The target is a type II toxin-antitoxin system HicB family antitoxin from Chloroflexota, possibly one domain of it: MAIYTVVLVPDRDKGGYSVSVPALPGLLTQGDTREEALDAACEAIAFHLECLAEEGTPIPSDDSVVGDPAGVGVLIELIEVPST

The starting binder is a nanobody: EVQLVESGGGLVEAGGSLRLSCVASGLTLSRYLIAWFRQVPGQEREFVSHILGRGPSTYYADSVKGRFTISRDNAKNAMYLQMNELKPDDTAVYYCAAVRLPRGALDDPRTYSFWGQGTQVTVSS

Predicted structure:
Amino acid sequence: MAIYTVVLVPDRDKGGYSVSVPALPGLLTQGDTREEALDAACEAIAFHLECLAEEGTPIPSDDSVVGDPAGVGVLIELIEVPST
Amino acid sequence: EVQLVESGGGLVEAGGSLRLSCVASGLTLSRYLIAWFRQVPGQEREFVSHILGRGPSTYYADSVKGRFTISRDNAKNAMYLQMNELKPDDTAVYYCAAVRLPRGALDDPRTYSFWGQGTQVTVSS
């Protein structure tokens, strides 16, 4: 298991959340609820780690500094992800 | 040699639907981040949607969310874009693209390593 920081930004127009992963820049997911967005993030991170492992690339650690949320409704969460 | 081939474009009336396909050879799509982009002549390629991995991890541009659905069929090594409630503004050449380990934003066409030749979608009013 590995732990990663994720940032959930609410979609004020359509509802739900877009999710980014600071340790894996460029990886974006979304979900219609907080729980769906977190599930999508977990799956996307797990896939990314599998790709890195298959190439022999070191798995990035989550060295993000947890701080106060920057915007209204923005969530910062820690999630556990299956890993090698 | 890696090849991505789009199909399924055509002429459709506003409010109609189309389903685009992207079939890959030389790579296994389930091991890549795969995406649809579109381009109107004279403009930059615009992000439409991407899908990751084996599961339902998807992301859509705001302009198509709720109308378009991206999917994958690993047995056929193919990606699809179901386009519903089409509008004249959806008229463009649609491209599929793939990358293994992105080194940039996923809505930036420069992040992607492999590209198809495109398929034209024309939505009449």

The target site spans a helical stretch from Ala40 to Glu55 and nearby strands and loops, including Gly26 to Gln30. Numbering is sequential along each chain, without antibody conventions. All structures and effects here are computed, not measured. Each step mutates the best design so far, initially the starting nanobody, which the model cannot place reliably.

Problem: Tell me if L33E with L52M compromises predicted binding.

Solution: No, it stays about level. Glu33 in CDR1 rests on target Phe47, and Met52 in CDR2 on target Glu43, Ala44 and Phe47. These contacts bring no gain, and neither mutation is kept.

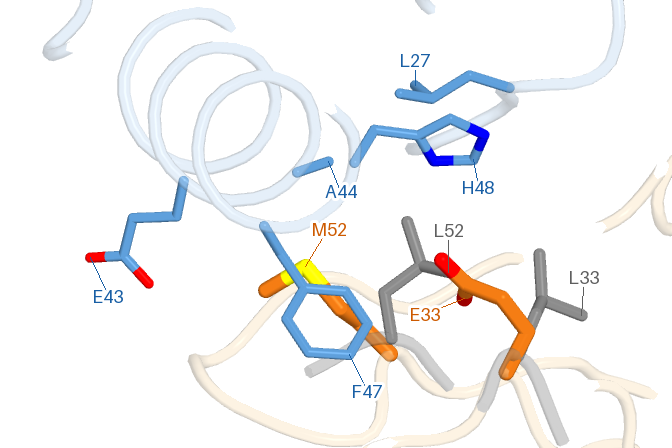
L52M and L33E near target Glu43, Ala44 and Phe47, with old side chains gray, new ones orange and the target blue. These views use one predicted model apiece and draw its polar contacts as dashes; a bond that most other predictions lack is treated as absent in the text.

Problem: Indicate whether Y59E with P102Y raises, lowers or preserves predicted binding.

Solution: It lowers it. CDR2 gains an acid and CDR3 an aromatic ring, but no reliable pose emerges to explain the drop.

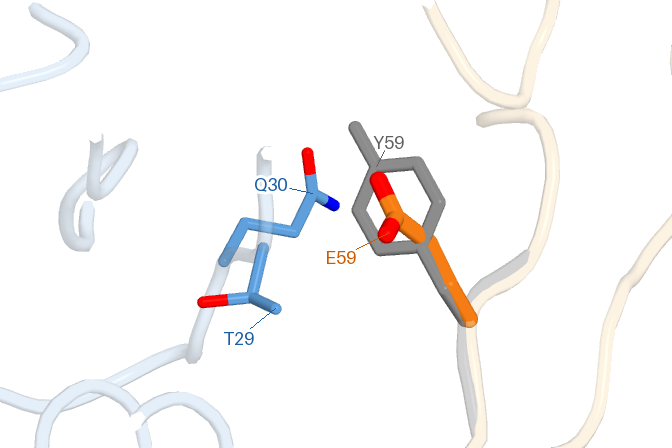
Y59E near target Thr29 and Gln30, with the old binder overlaid on the new pose.

Problem: Tell me whether R54Y with L101H affects modelled binding.

Solution: It seems to: binding weakens. CDR2 loses a positive charge and CDR3 an aliphatic side chain, though placement remains too uncertain to say why this hurts.

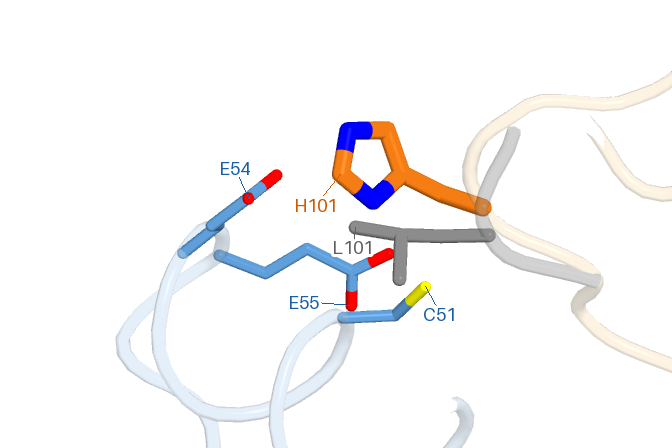
L101H near target Cys51, Glu54 and Glu55, with the old binder overlaid on the new pose.

Problem: What would you expect from S57W with Y59T?

Solution: Expect weaker binding, likely. One CDR2 side chain grows and another shrinks, again without trustworthy contacts to interpret. The starting nanobody remains the best design so far.

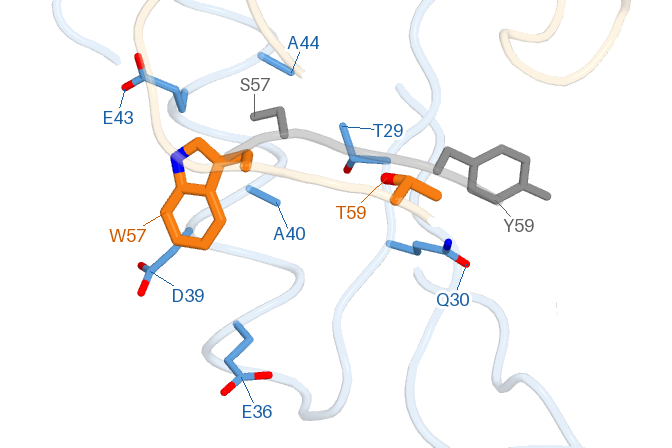
S57W and Y59T near target Thr29, Gln30, Ala40 and Glu43.

Problem: Tell me if L33Y with A105N compromises predicted binding.

Solution: It doesn't; it strengthens it, and both mutations carry forward. The binder now has a credible pose, with Tyr33 against target Leu27, Phe47 and His48 and hydrogen-bonded to His48. Tyrosine's ring and hydroxyl plausibly suit this hydrophobic patch with a polar edge. Asn105 in CDR3 only grazes target Gly26, though its share cannot be separated.

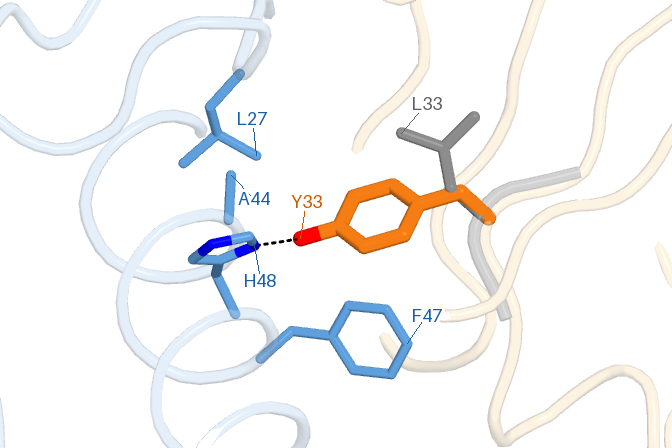
L33Y near target Leu27, Phe47 and His48.

Problem: Indicate whether Y59K with R100I raises, lowers or preserves predicted binding.

Solution: It lowers it sharply, and the pose becomes unreliable. Tyr59 lay against target Thr29 and Gln30, while Arg100 in CDR3 formed salt bridges with target Glu54 and Glu55. Isoleucine cannot pair with acids and lysine lacks a flat ring, so either loss could matter.

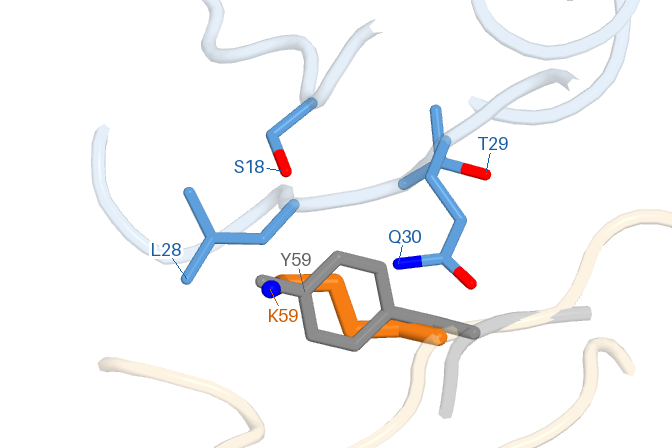
Y59K near target Leu28, Thr29 and Gln30.

Problem: Tell me whether G55K with L101Y affects modelled binding.

Solution: It seems to: binding improves, and both mutations stay. Gly55 in CDR2 only brushed target Glu43; Lys55 packs against it and adds a backbone hydrogen bond, as does binder Arg54. Tyr101 keeps leucine's contacts with target Cys51 and Glu55 but loses target Leu52. Binder Tyr33 trades target Leu27 for Cys51. A closer fit along the helix may explain the gain.

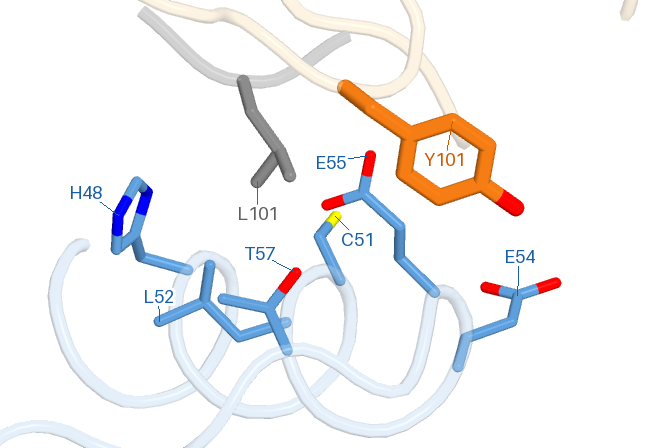
L101Y near target Cys51, Leu52 and Glu55.

Problem: What would you expect from P102L with L106I?

Solution: Expect stronger binding, probably; both CDR3 mutations are kept. Pro102 hardly reached target His48, whereas Leu102 packs against it and Leu27. Ile106 preserves the backbone hydrogen bond with target Gly26 and shifts its packing from Leu27 to Gly26 and Leu28. Together they may cover this hydrophobic loop more fully.

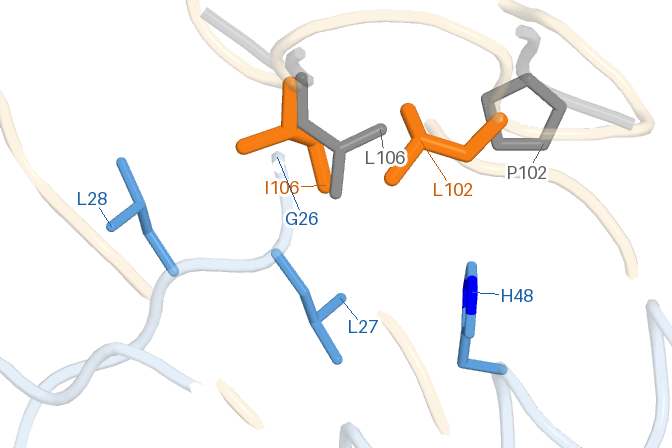
L106I and P102L near target Gly26, Leu27, Leu28 and His48.

Problem: Tell me if Y33I with H50I compromises predicted binding.

Solution: Yes, severely, and no dependable pose remains. Tyr33 hydrogen-bonded to target His48, and His50 in CDR2 to the backbone of target Leu28. Isoleucine side chains can make neither bond, a possible cause.

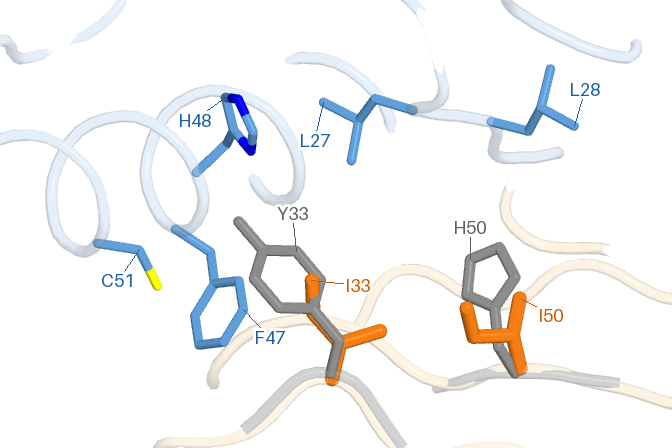
Y33I and H50I near target Leu28, Phe47 and His48, with the variant overlaid on the earlier pose.

Problem: Indicate whether R31L with Y33H raises, lowers or preserves predicted binding.

Solution: It lowers it greatly, leaving placement uncertain. Leucine cannot replace the salt bridge from CDR1's Arg31 to target Glu54. Histidine, shorter than tyrosine, may fail to span target Phe47, His48 and Cys51.

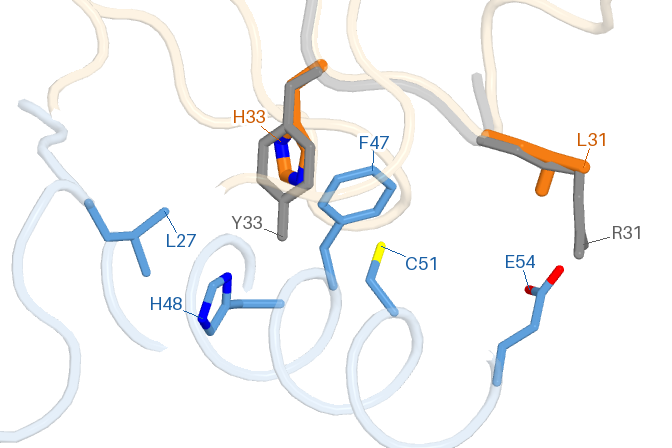
Y33H and R31L near target Phe47, His48 and Glu54, with the variant overlaid on the earlier pose.

Problem: Tell me whether H50F with G53L affects modelled binding.

Solution: It seems to: binding weakens markedly and the model no longer settles on a pose. Phenylalanine cannot make His50's bond to the target Leu28 backbone. Gly53 in CDR2 skimmed target Glu43 and Phe47, where leucine may not fit.

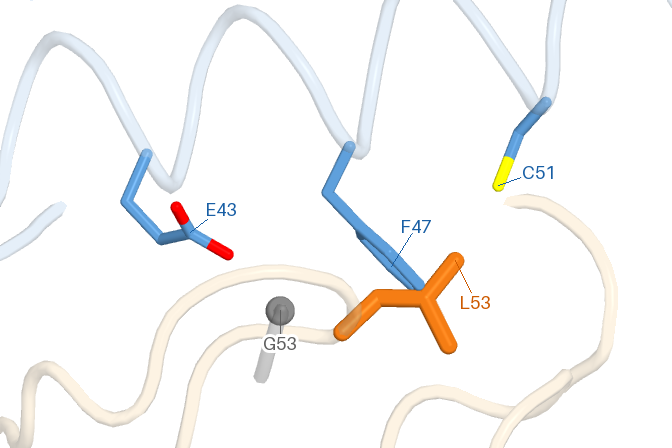
G53L near target Glu43 and Phe47, with the variant overlaid on the earlier pose.

Problem: What would you expect from S57L with G104H?

Solution: Expect much weaker binding. Leu57 adds packing on target Ala44 but lacks serine's hydrogen bonds to target Thr29 and the Ala40 backbone. Binder Thr58 also loses its backbone bonds to Thr29 and Gln30. His104 in CDR3, like glycine, scarcely meets target Gly26. Polar losses may contribute, but the cause is unresolved.

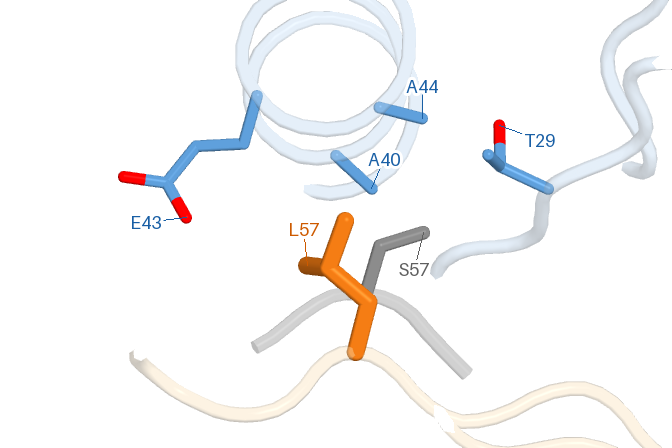
S57L near target Thr29, Ala40, Glu43 and Ala44.

Problem: Tell me if Y33F with L102I compromises predicted binding.

Solution: Yes, heavily. Phe33 still packs on target Phe47 and Cys51 and rests on His48, but has no hydroxyl to bond with it. Ile102 keeps target His48 and loses Leu27. These conservative changes suggest that the hydroxyl, leucine's shape or both matter.

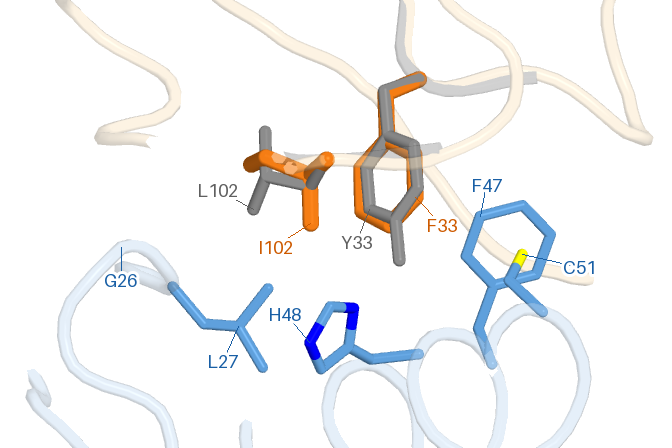
Y33F and L102I near target Leu27, Phe47 and His48.

Problem: Indicate whether R54S with Y59H raises, lowers or preserves predicted binding.

Solution: It lowers it substantially. Ser54 touches target Phe47 but gives up arginine's salt bridge to target Glu50 and backbone bond to Glu43. His59 retains tyrosine's packing on target Leu28, Thr29 and Gln30 and adds a hydrogen bond to Gln30. The contacts point toward position 54, without isolating it.

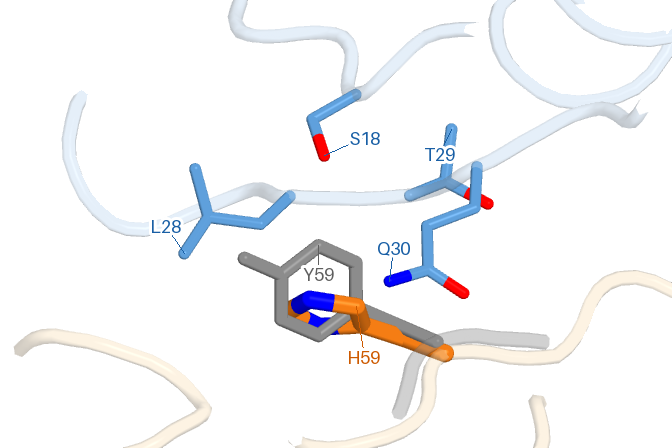
Y59H near target Leu28, Thr29 and Gln30.

Problem: Tell me whether L52Q with Y59T affects modelled binding.

Solution: It seems to: binding falls steeply. Polar Gln52 keeps target Phe47 but loses Ala44. Thr59 bonds to the target Leu28 backbone, yet tyrosine's broad packing disappears, as does binder His50's bond to that backbone. Reduced nonpolar coverage is a plausible cause.

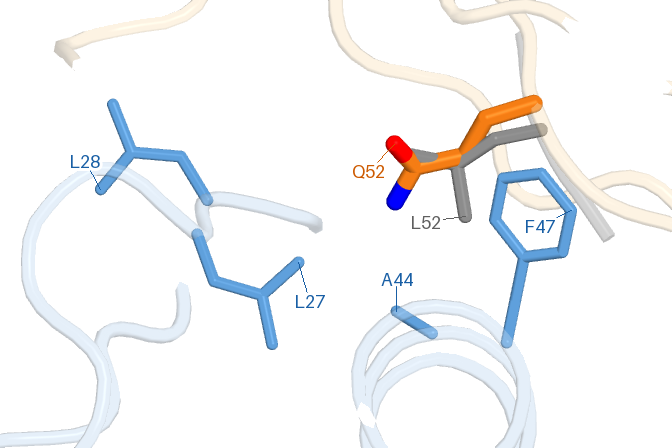
L52Q near target Ala44 and Phe47.

Problem: What would you expect from S57K with T58N?

Solution: Expect roughly unchanged binding; neither mutation is kept. Lys57 trades serine's hydrogen bonds for a salt bridge with target Asp39, while Asn58 loses threonine's backbone bonds to target Thr29 and Gln30. The charge pair may offset losses that Leu57 could not.

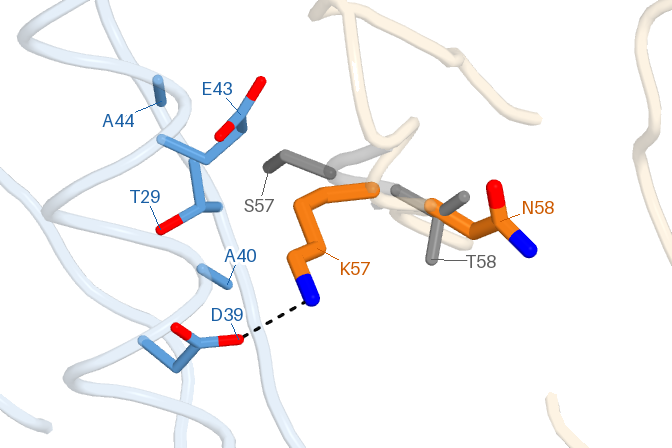
S57K and T58N near target Thr29, Asp39 and Glu43.

Problem: Tell me if L52I with D107N compromises predicted binding.

Solution: It doesn't; it strengthens it, and both mutations stay. Ile52 packs on target Ala44 and Phe47 as leucine did, and Asn107 in CDR3, like aspartate, only grazes target Leu28. Elsewhere, binder Tyr59 gains packing and a hydrogen bond with target Ser18, and Ile106 regains target Leu27. The mutated residues' own contacts do not explain the gain; a subtle repositioning might.

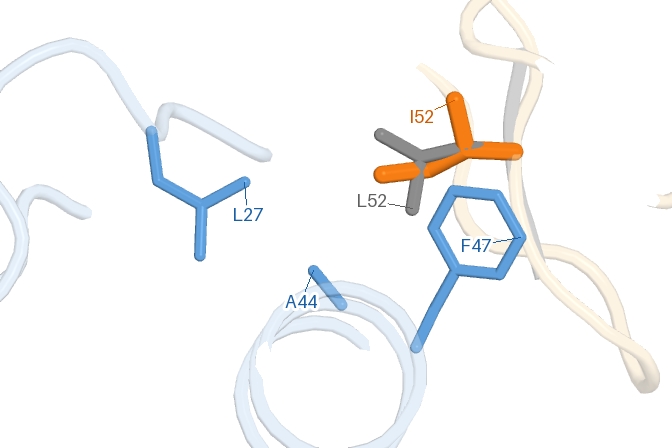
L52I near target Leu27, Ala44 and Phe47.

The best design overall carries L33Y, L52I, G55K, L101Y, P102L, A105N, L106I and D107N, with a confidently modelled interface and far better predicted binding than the start: EVQLVESGGGLVEAGGSLRLSCVASGLTLSRYYIAWFRQVPGQEREFVSHIIGRKPSTYYADSVKGRFTISRDNAKNAMYLQMNELKPDDTAVYYCAAVRYLRGNINDPRTYSFWGQGTQVTVSS

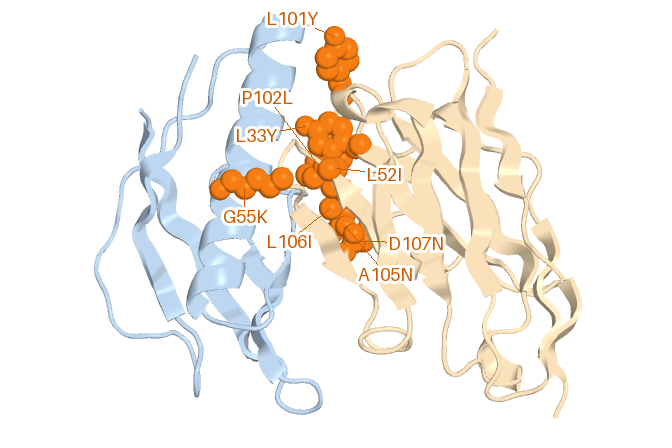
The final complex, with the target pale blue, the binder pale orange and mutated side chains as orange spheres.

The predictions favor a hydrophobic center with polar anchors, although paired mutations leave individual contributions uncertain. Binder position 33 suits tyrosine, which packs on target Phe47 and Cys51 and bonds to His48. Aliphatic side chains surround it: binder Ile52 on target Ala44 and Phe47, Leu102 on Leu27 and His48, and Ile106 on Leu27 and Leu28. Binder Tyr101 covers target Cys51 and Glu55.

Along the target's strands, the predictions favor binder Tyr59 against Ser18 and Leu28 to Gln30, with hydrogen bonds from binder His50 to the Leu28 backbone and Ser57 to Thr29. The acidic helix suits basic partners: binder Arg31 and Arg100 pair with target Glu54 and Arg103 with Glu55, while binder Arg54 and Lys55 make backbone bonds to target Glu43.

They disfavor designs that replace the binder's Tyr33 or Tyr59, remove Arg31, Arg54 or Arg100, put hydrophobic side chains at 50 or 57, enlarge Gly53, or place glutamine at 52.